# Editing a nanobody against 6-carboxy-5,6,7,8-tetrahydropterin synthase

Target, 6-carboxy-5,6,7,8-tetrahydropterin synthase from Jeotgalicoccus: MNINDVKPPAEFKYFEEQVTIHKHFSFICDNRIFFSNTAFKDLKNHHYSFSIEISSPVNALGLATDFHLIDKIYDEEIGIKLDNCLLNETLPEMNTTAENISYWLFEELSARLPENDVLLKVTLYENPRQGVTITKQMTLHKFT

Starting nanobody, numbered sequentially along the chain: EVQLVESGGGLVQAGGSLRLSCVASGISIGNDLVAWYRQPPGNERDWVATIESSGTKYADSVKGRFTVSRDNAKNTLYLQMNSLEPEDTATYYCWDMNNGIWGQGTLVTVSS

Here is the predicted structure of the unmutated complex.
Amino acid sequence: MNINDVKPPAEFKYFEEQVTIHKHFSFICDNRIFFSNTAFKDLKNHHYSFSIEISSPVNALGLATDFHLIDKIYDEEIGIKLDNCLLNETLPEMNTTAENISYWLFEELSARLPENDVLLKVTLYENPRQGVTITKQMTLHKFT
Amino acid sequence: EVQLVESGGGLVQAGGSLRLSCVASGISIGNDLVAWYRQPPGNERDWVATIESSGTKYADSVKGRFTVSRDNAKNTLYLQMNSLEPEDTATYYCWDMNNGIWGQGTLVTVSS
Repeated sequence: MNINDVKPPAEFKYFEEQVTIHKHFSFICDNRIFFSNTAFKDLKNHHYSFSIEISSPVNALGLATDFHLIDKIYDEEIGIKLDNCLLNETLPEMNTTAENISYWLFEELSARLPENDVLLKVTLYENPRQGVTITKQMTLHKFT
Repeated sequence: EVQLVESGGGLVQAGGSLRLSCVASGISIGNDLVAWYRQPPGNERDWVATIESSGTKYADSVKGRFTVSRDNAKNTLYLQMNSLEPEDTATYYCWDMNNGIWGQGTLVTVSS
């Protein structure tokens, strides 16, 4: 059988539960990170990458949330504050550490996902050897 | 076994060109976020280029001179390096974010 001979199945649905879908993103930015009122580190043209995990229902066609929809949310609403930006300017007034950026990403993505999707995890890599993970469980508490 | 293997490094004169390859085995890189990094002698590993589903990204120092691409049929990541400068001298590494793995590196030396 050649792939070109493949026809639609008589029944599309096979699995009726949730899946965890994964997406990976990167951005390039400038960022000043403070270690005290007088000590800081400047990251210029710095490459961050991050991954997300989303619990998503499988629809009648056997599909979870479209990966292109997730790309669109990132590109239009989140990445515009990150990619080719000075993070100290575009993000909330905070120390723009990997920890705080990870939490910000979690909150912004959670607010924008489709109703039945649940953001489970964000992992931000400052470089490929070092990263920070925020999970949904970690965000369920109030902190001030 | 899961691995990335870089090749194509060597000695080249300034203004020359070189094409690096990164062959993946034990994993598929076709839909992954994969990147090139380089480590100049005595320095930290610097980002060079990334290819992902949304496109390609380049460090300012290489933009317009380097092109990242991949051939999914060969499970291979490429870096075409043109107009090479002595400052491009480094060990070049490929990295697959989805699987969290690095290659062994390939040395590029650009002579003045």

All structures and changes in binding described here are computed predictions, not measurements.

## Round 1: K57Y/M97A

In the starting binder, which is the first reference, K57 in CDR2 rests against target I28, and M97 in CDR3 lies across target strand residues H24, S49, F50, S51 and Y125. The pair is predicted to diminish binding. No reliable pose emerges. Alanine probably leaves methionine's broad footprint unfilled, though either edit could be responsible.

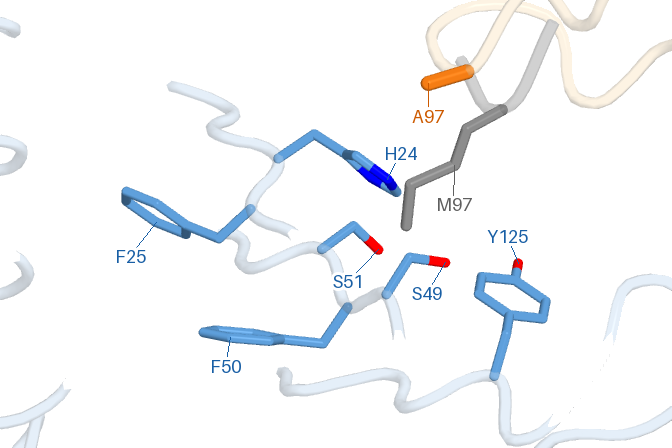
M97A near target H24, S49, F50, S51 and Y125, with the old side chain gray, the new one orange and target residues blue. These views use one predicted model apiece and draw its polar contacts as dashes; the text goes by what most predictions agree on, which may be fewer bonds.

## Round 2: L33N/K57R

Binder L33 in CDR1 sits against target H24 and F25, while K57 meets target I28. Together the edits are computed to be unfavorable, and the binder cannot be placed with confidence. Arginine preserves the charge, whereas asparagine puts a polar amide against aromatic residues, a plausible but unisolated cost.

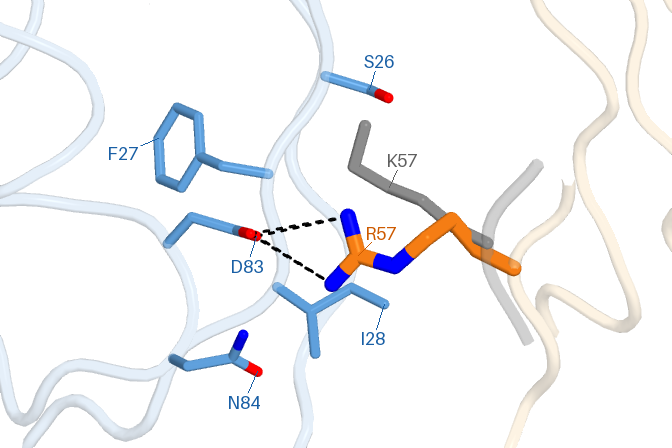
K57R beside target F27, I28 and D83.

## Round 3: L33A

Only the leucine touching target H24 and F25 changes. Shortening it is predicted to be deleterious. The pose becomes uncertain, suggesting that a methyl group is too small to supply leucine's packing.

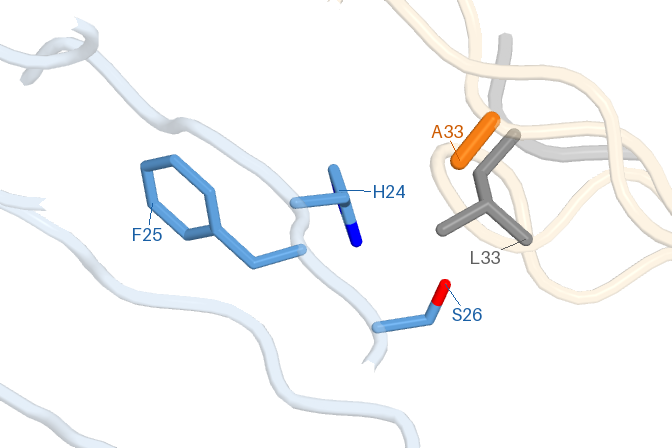
L33A with target H24, F25 and S26.

## Round 4: L33V/T50D

Binder L33 contacts target H24 and F25, and T50 in CDR2 hydrogen-bonds to target H47. The computed effect is unfavorable, with no dependable pose. Valine may lack the necessary reach, or aspartate may bring a charge that is costly to bury.

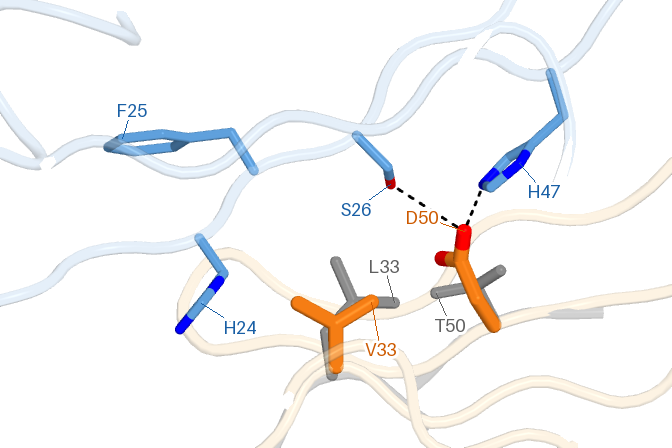
L33V/T50D near target H24, F25, S26 and H47.

## Round 5: E52M/N98Y

Binder E52 in CDR2 hydrogen-bonds to target S26, while N98 in CDR3 touches and hydrogen-bonds to target H24. Replacing both is predicted to diminish binding. The complex is not confidently modelled. Larger, less polar side chains may suit these strand positions poorly, but their effects cannot be separated.

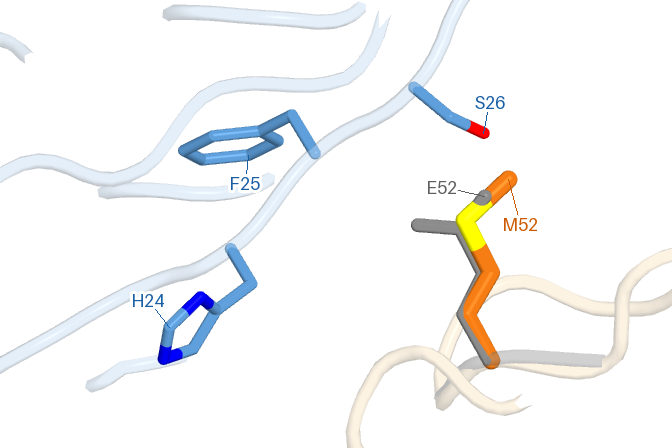
E52M, overlaid on the earlier design's pose, with target H24, F25 and S26.

## Round 6: T50D/Y58M

Binder T50 bonds to target H47, and Y58 in CDR2 only grazes target I28. This combination is predicted to be deleterious and yields no trustworthy pose. Aspartate at 50 is shared with round 4, which casts suspicion on it without isolating it.

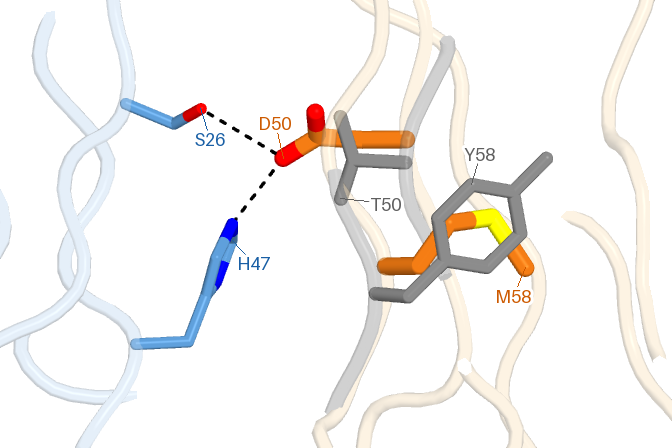
T50D/Y58M, shown with target S26 and H47.

## Round 7: T50S/S53P

The edits replace binder T50, the partner of target H47, and S53 in CDR2, which brushes target K23 and D71. They are computed to be unfavorable. No pose is well supported. Serine lacks threonine's methyl group and proline restricts the backbone, so either might unsettle CDR2.

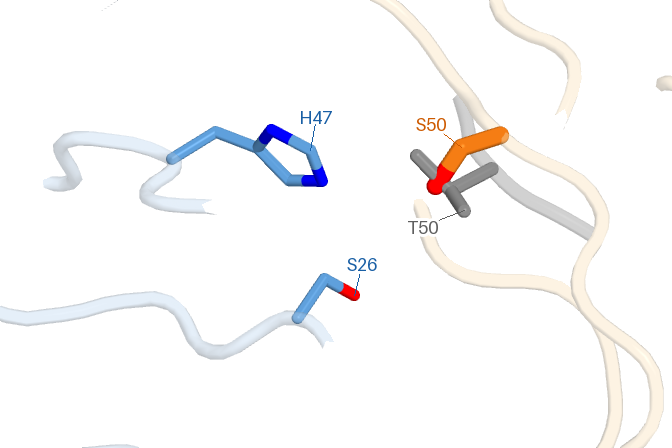
T50S next to target S26 and H47.

## Round 8: S54R/T56A

Neither S54 nor T56, both in the binder's CDR2, has a consistent target contact. The pair is predicted to boost binding and becomes the reference. R54 lies against target F25 and the helix residues D71 and Y74, and forms a salt bridge with D75. A56 stays clear of the target. Arginine's long, positively charged side chain suits this aromatic and acidic patch and is the likelier contributor, although it is not tested alone.

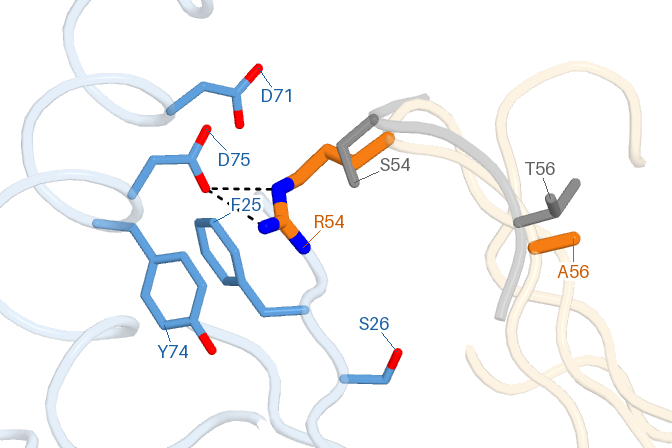
S54R/T56A with target F25, D71, Y74 and D75.

## Round 9: T50Y/N98T

In the new reference, binder T50 touches and hydrogen-bonds to target H47, as N98 does with target H24. The edits are predicted to diminish binding sharply, leaving no reliable pose. Tyrosine may be too bulky for threonine's place, and the shorter side chain at 98 may not reach H24.

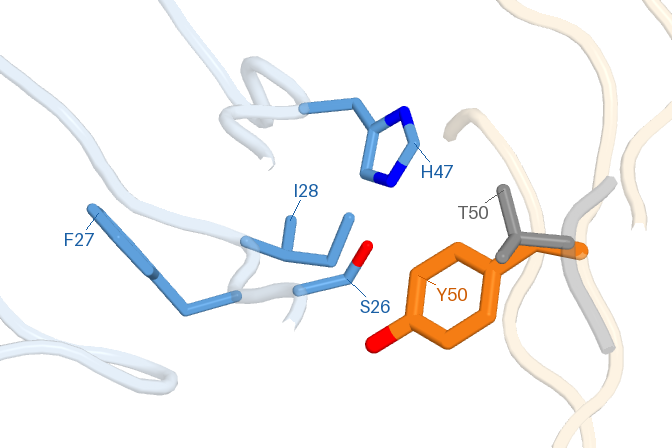
T50Y among target S26, F27, I28 and H47.

## Round 10: G100K

Binder G100 in CDR3 makes no persistent contact with the target. Lysine here is predicted to be beneficial and is carried forward. K100 hydrogen-bonds to target Y125, while binder N98 loses its bond to target H24. Lysine's reach may explain the gain, though this exchange of bonds does not settle the matter.

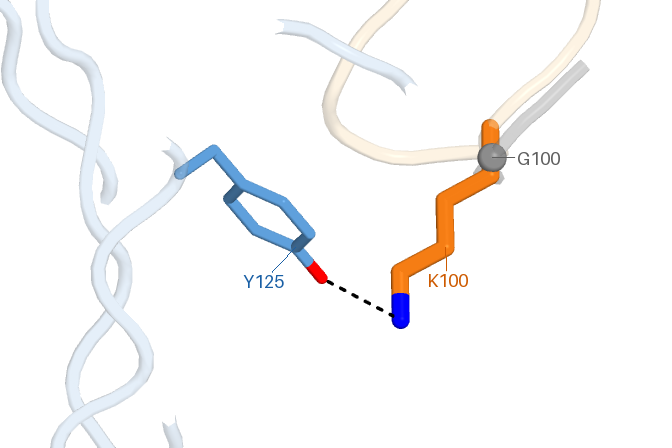
G100K with target Y125.

## Round 11: L33F

Binder L33 now lies against target H24, F25 and S26. Phenylalanine is computed to be strongly unfavorable. F33 keeps those neighbors and adds target H47 and S49, and binder N98 regains its bond to H24, but binder R54 loses contact with target F25. The ring may shift the fit at the expense of CDR2. A wider footprint need not improve a design.

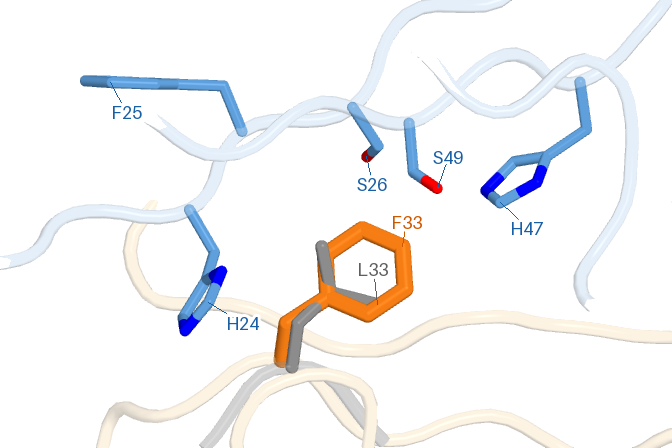
L33F surrounded by target H24, F25, S26, H47 and S49.

## Round 12: V34L/S53K

Binder V34 in CDR1 has no lasting target contact, and S53 only skims target D71. The pair is predicted to boost binding, so it joins the reference. K53 rests against D71 and forms a salt bridge with it, while L34 remains outside the interface. Elsewhere, binder K57 gains contact with target F27, Y58 gains a backbone hydrogen bond to target N45, and E52 loses its bond to target S26. Extra positive charge beside the acidic helix is a plausible cause, but L34 could contribute indirectly.

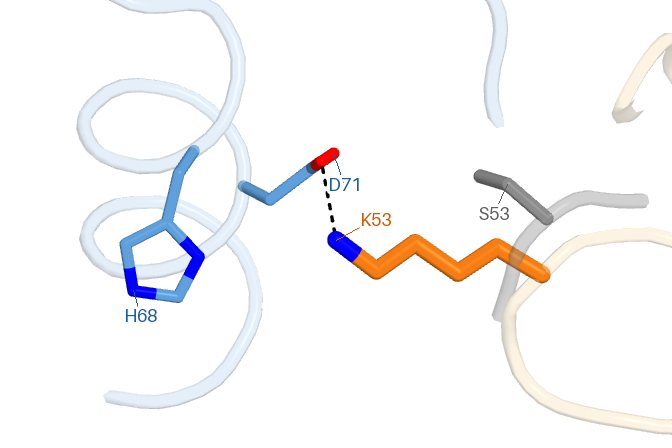
S53K near target H68 and D71.

## Round 13: L33H

The binder leucine against target H24, F25 and S26 becomes histidine. The predicted effect is deleterious. H33 still touches H24 and F25 and hydrogen-bonds to the H24 backbone, but it no longer meets S26, and binder K57 loses target F27. Taken with the earlier variants, this suggests that leucine's size and nonpolar shape matter more than an added bond.

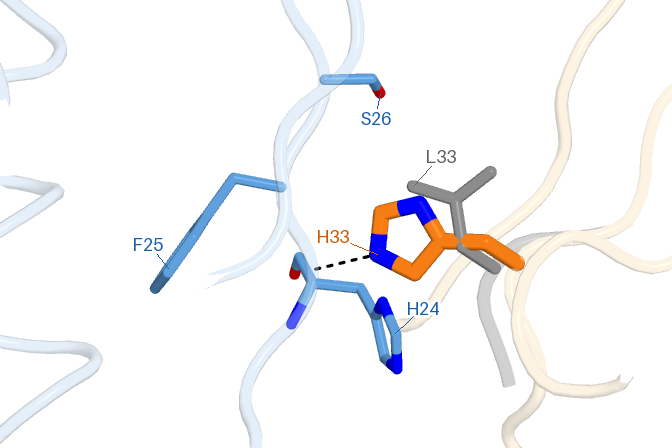
L33H alongside target H24, F25 and S26.

## Round 14: T50S

Binder T50, hydrogen-bonded to target H47, is this time edited alone. Serine is predicted to diminish binding. The bond to H47 survives, yet binder K57 loses contact with target F27. Threonine's methyl group may help fill the site or hold CDR2 in position, so a hydroxyl alone appears insufficient.

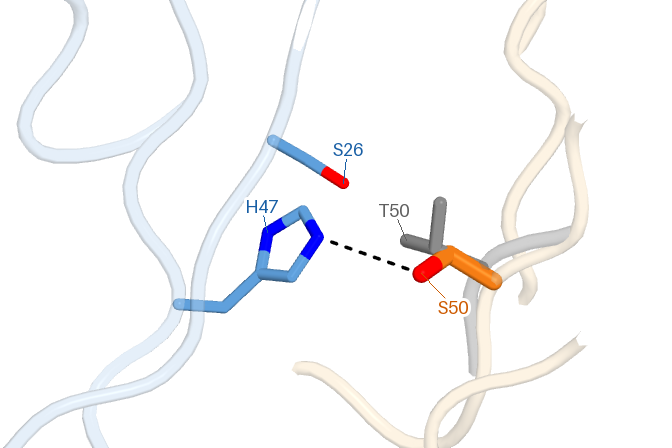
T50S with target S26 and H47.

## Round 15: R54F/K57A

Binder R54 lies against target F25 and Y74 and forms salt bridges with D71 and D75. K57 touches target F27 and I28 and pairs with D83. Replacing both is computed to be highly unfavorable, and no credible pose remains. Neither new side chain can form a salt bridge, which probably matters, though the loss cannot be apportioned.

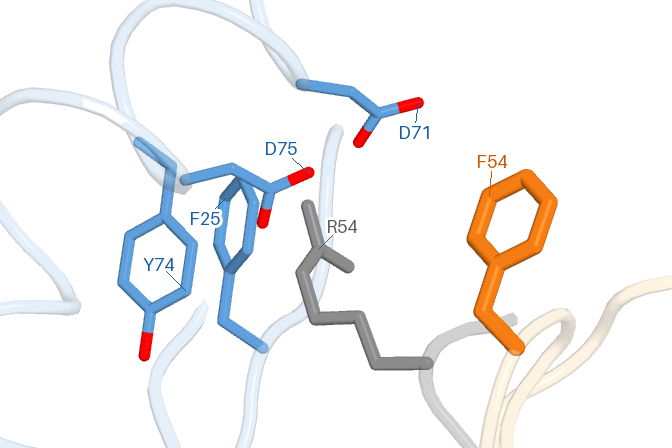
R54F, overlaid on the earlier design's pose, with target F25, D71, Y74 and D75.

## Round 16: K57Q

Binder K57, which spans target F27 and I28 and pairs with D83, is the only residue changed. Glutamine is predicted to be strongly deleterious. The binder cannot be positioned reliably. Losing the charge and some reach toward D83 is a likely reason. Whether arginine could substitute remains open, since it was tried only alongside L33N.

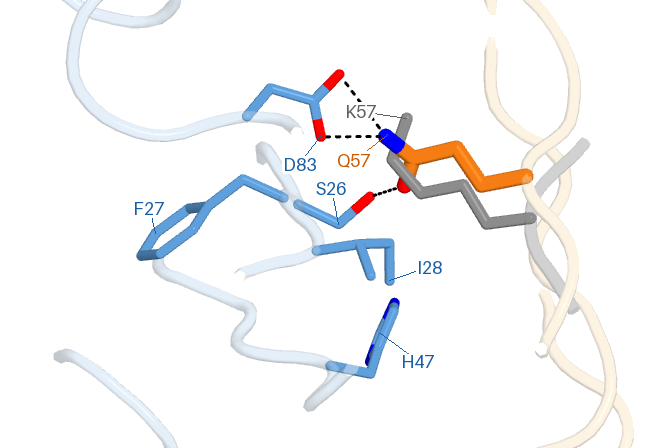
K57Q near target F27, I28 and D83.

## The final design

The best design is the reference from round 12, carrying V34L/S53K/S54R/T56A/G100K. It is predicted to bind far better than the start, with moderate confidence in the modelled interface.

Final sequence: EVQLVESGGGLVQAGGSLRLSCVASGISIGNDLLAWYRQPPGNERDWVATIEKRGAKYADSVKGRFTVSRDNAKNTLYLQMNSLEPEDTATYYCWDMNNKIWGQGTLVTVSS

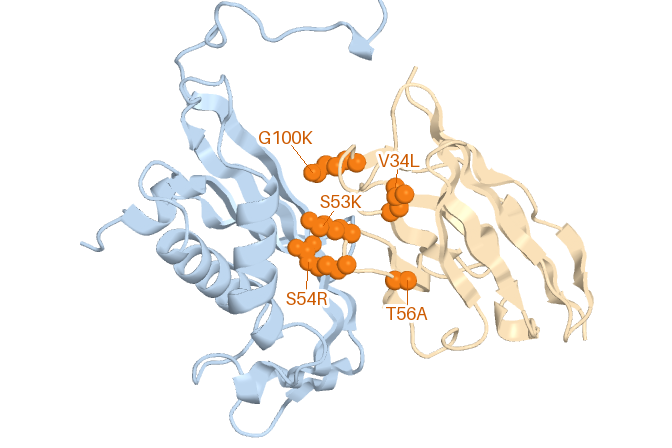
The final complex, with the target pale blue, the binder pale orange and side chains that differ from the start as orange spheres.

## What the target wants from a binder

The predictions favor long, positively charged CDR2 side chains facing the target's aspartates: K53 at D71, R54 at D71 and D75, and K57 at D83. R54 and K57 also lie against the target's aromatic and nonpolar side chains. The single-edit evidence is at 57, where neutral glutamine is best avoided.

Along the target's strands, the predictions favor a close steric fit. Binder position 33 prefers leucine against H24, F25 and S26 over smaller, polar or aromatic replacements. Position 50 prefers threonine bonded to H47, with even serine falling short. M97 covers the surface around target S49 to S51 and Y125 and seems worth retaining, though it is never edited alone. Lysine is favored over glycine at 100, but its bond to Y125 is not evident in the final model, so the reason is uncertain.

The binder's framework completes the modelled interface, with Y37, W95 of CDR3 and W102 around target P128, W47 against I28 and H47, and D60 bonded to N45. These positions are untested, as is binder R45, which sits near the like-charged target R129. Overall, the predictions favor preserving the existing packing while extending basic side chains from little-used loop positions, especially toward the acidic helix.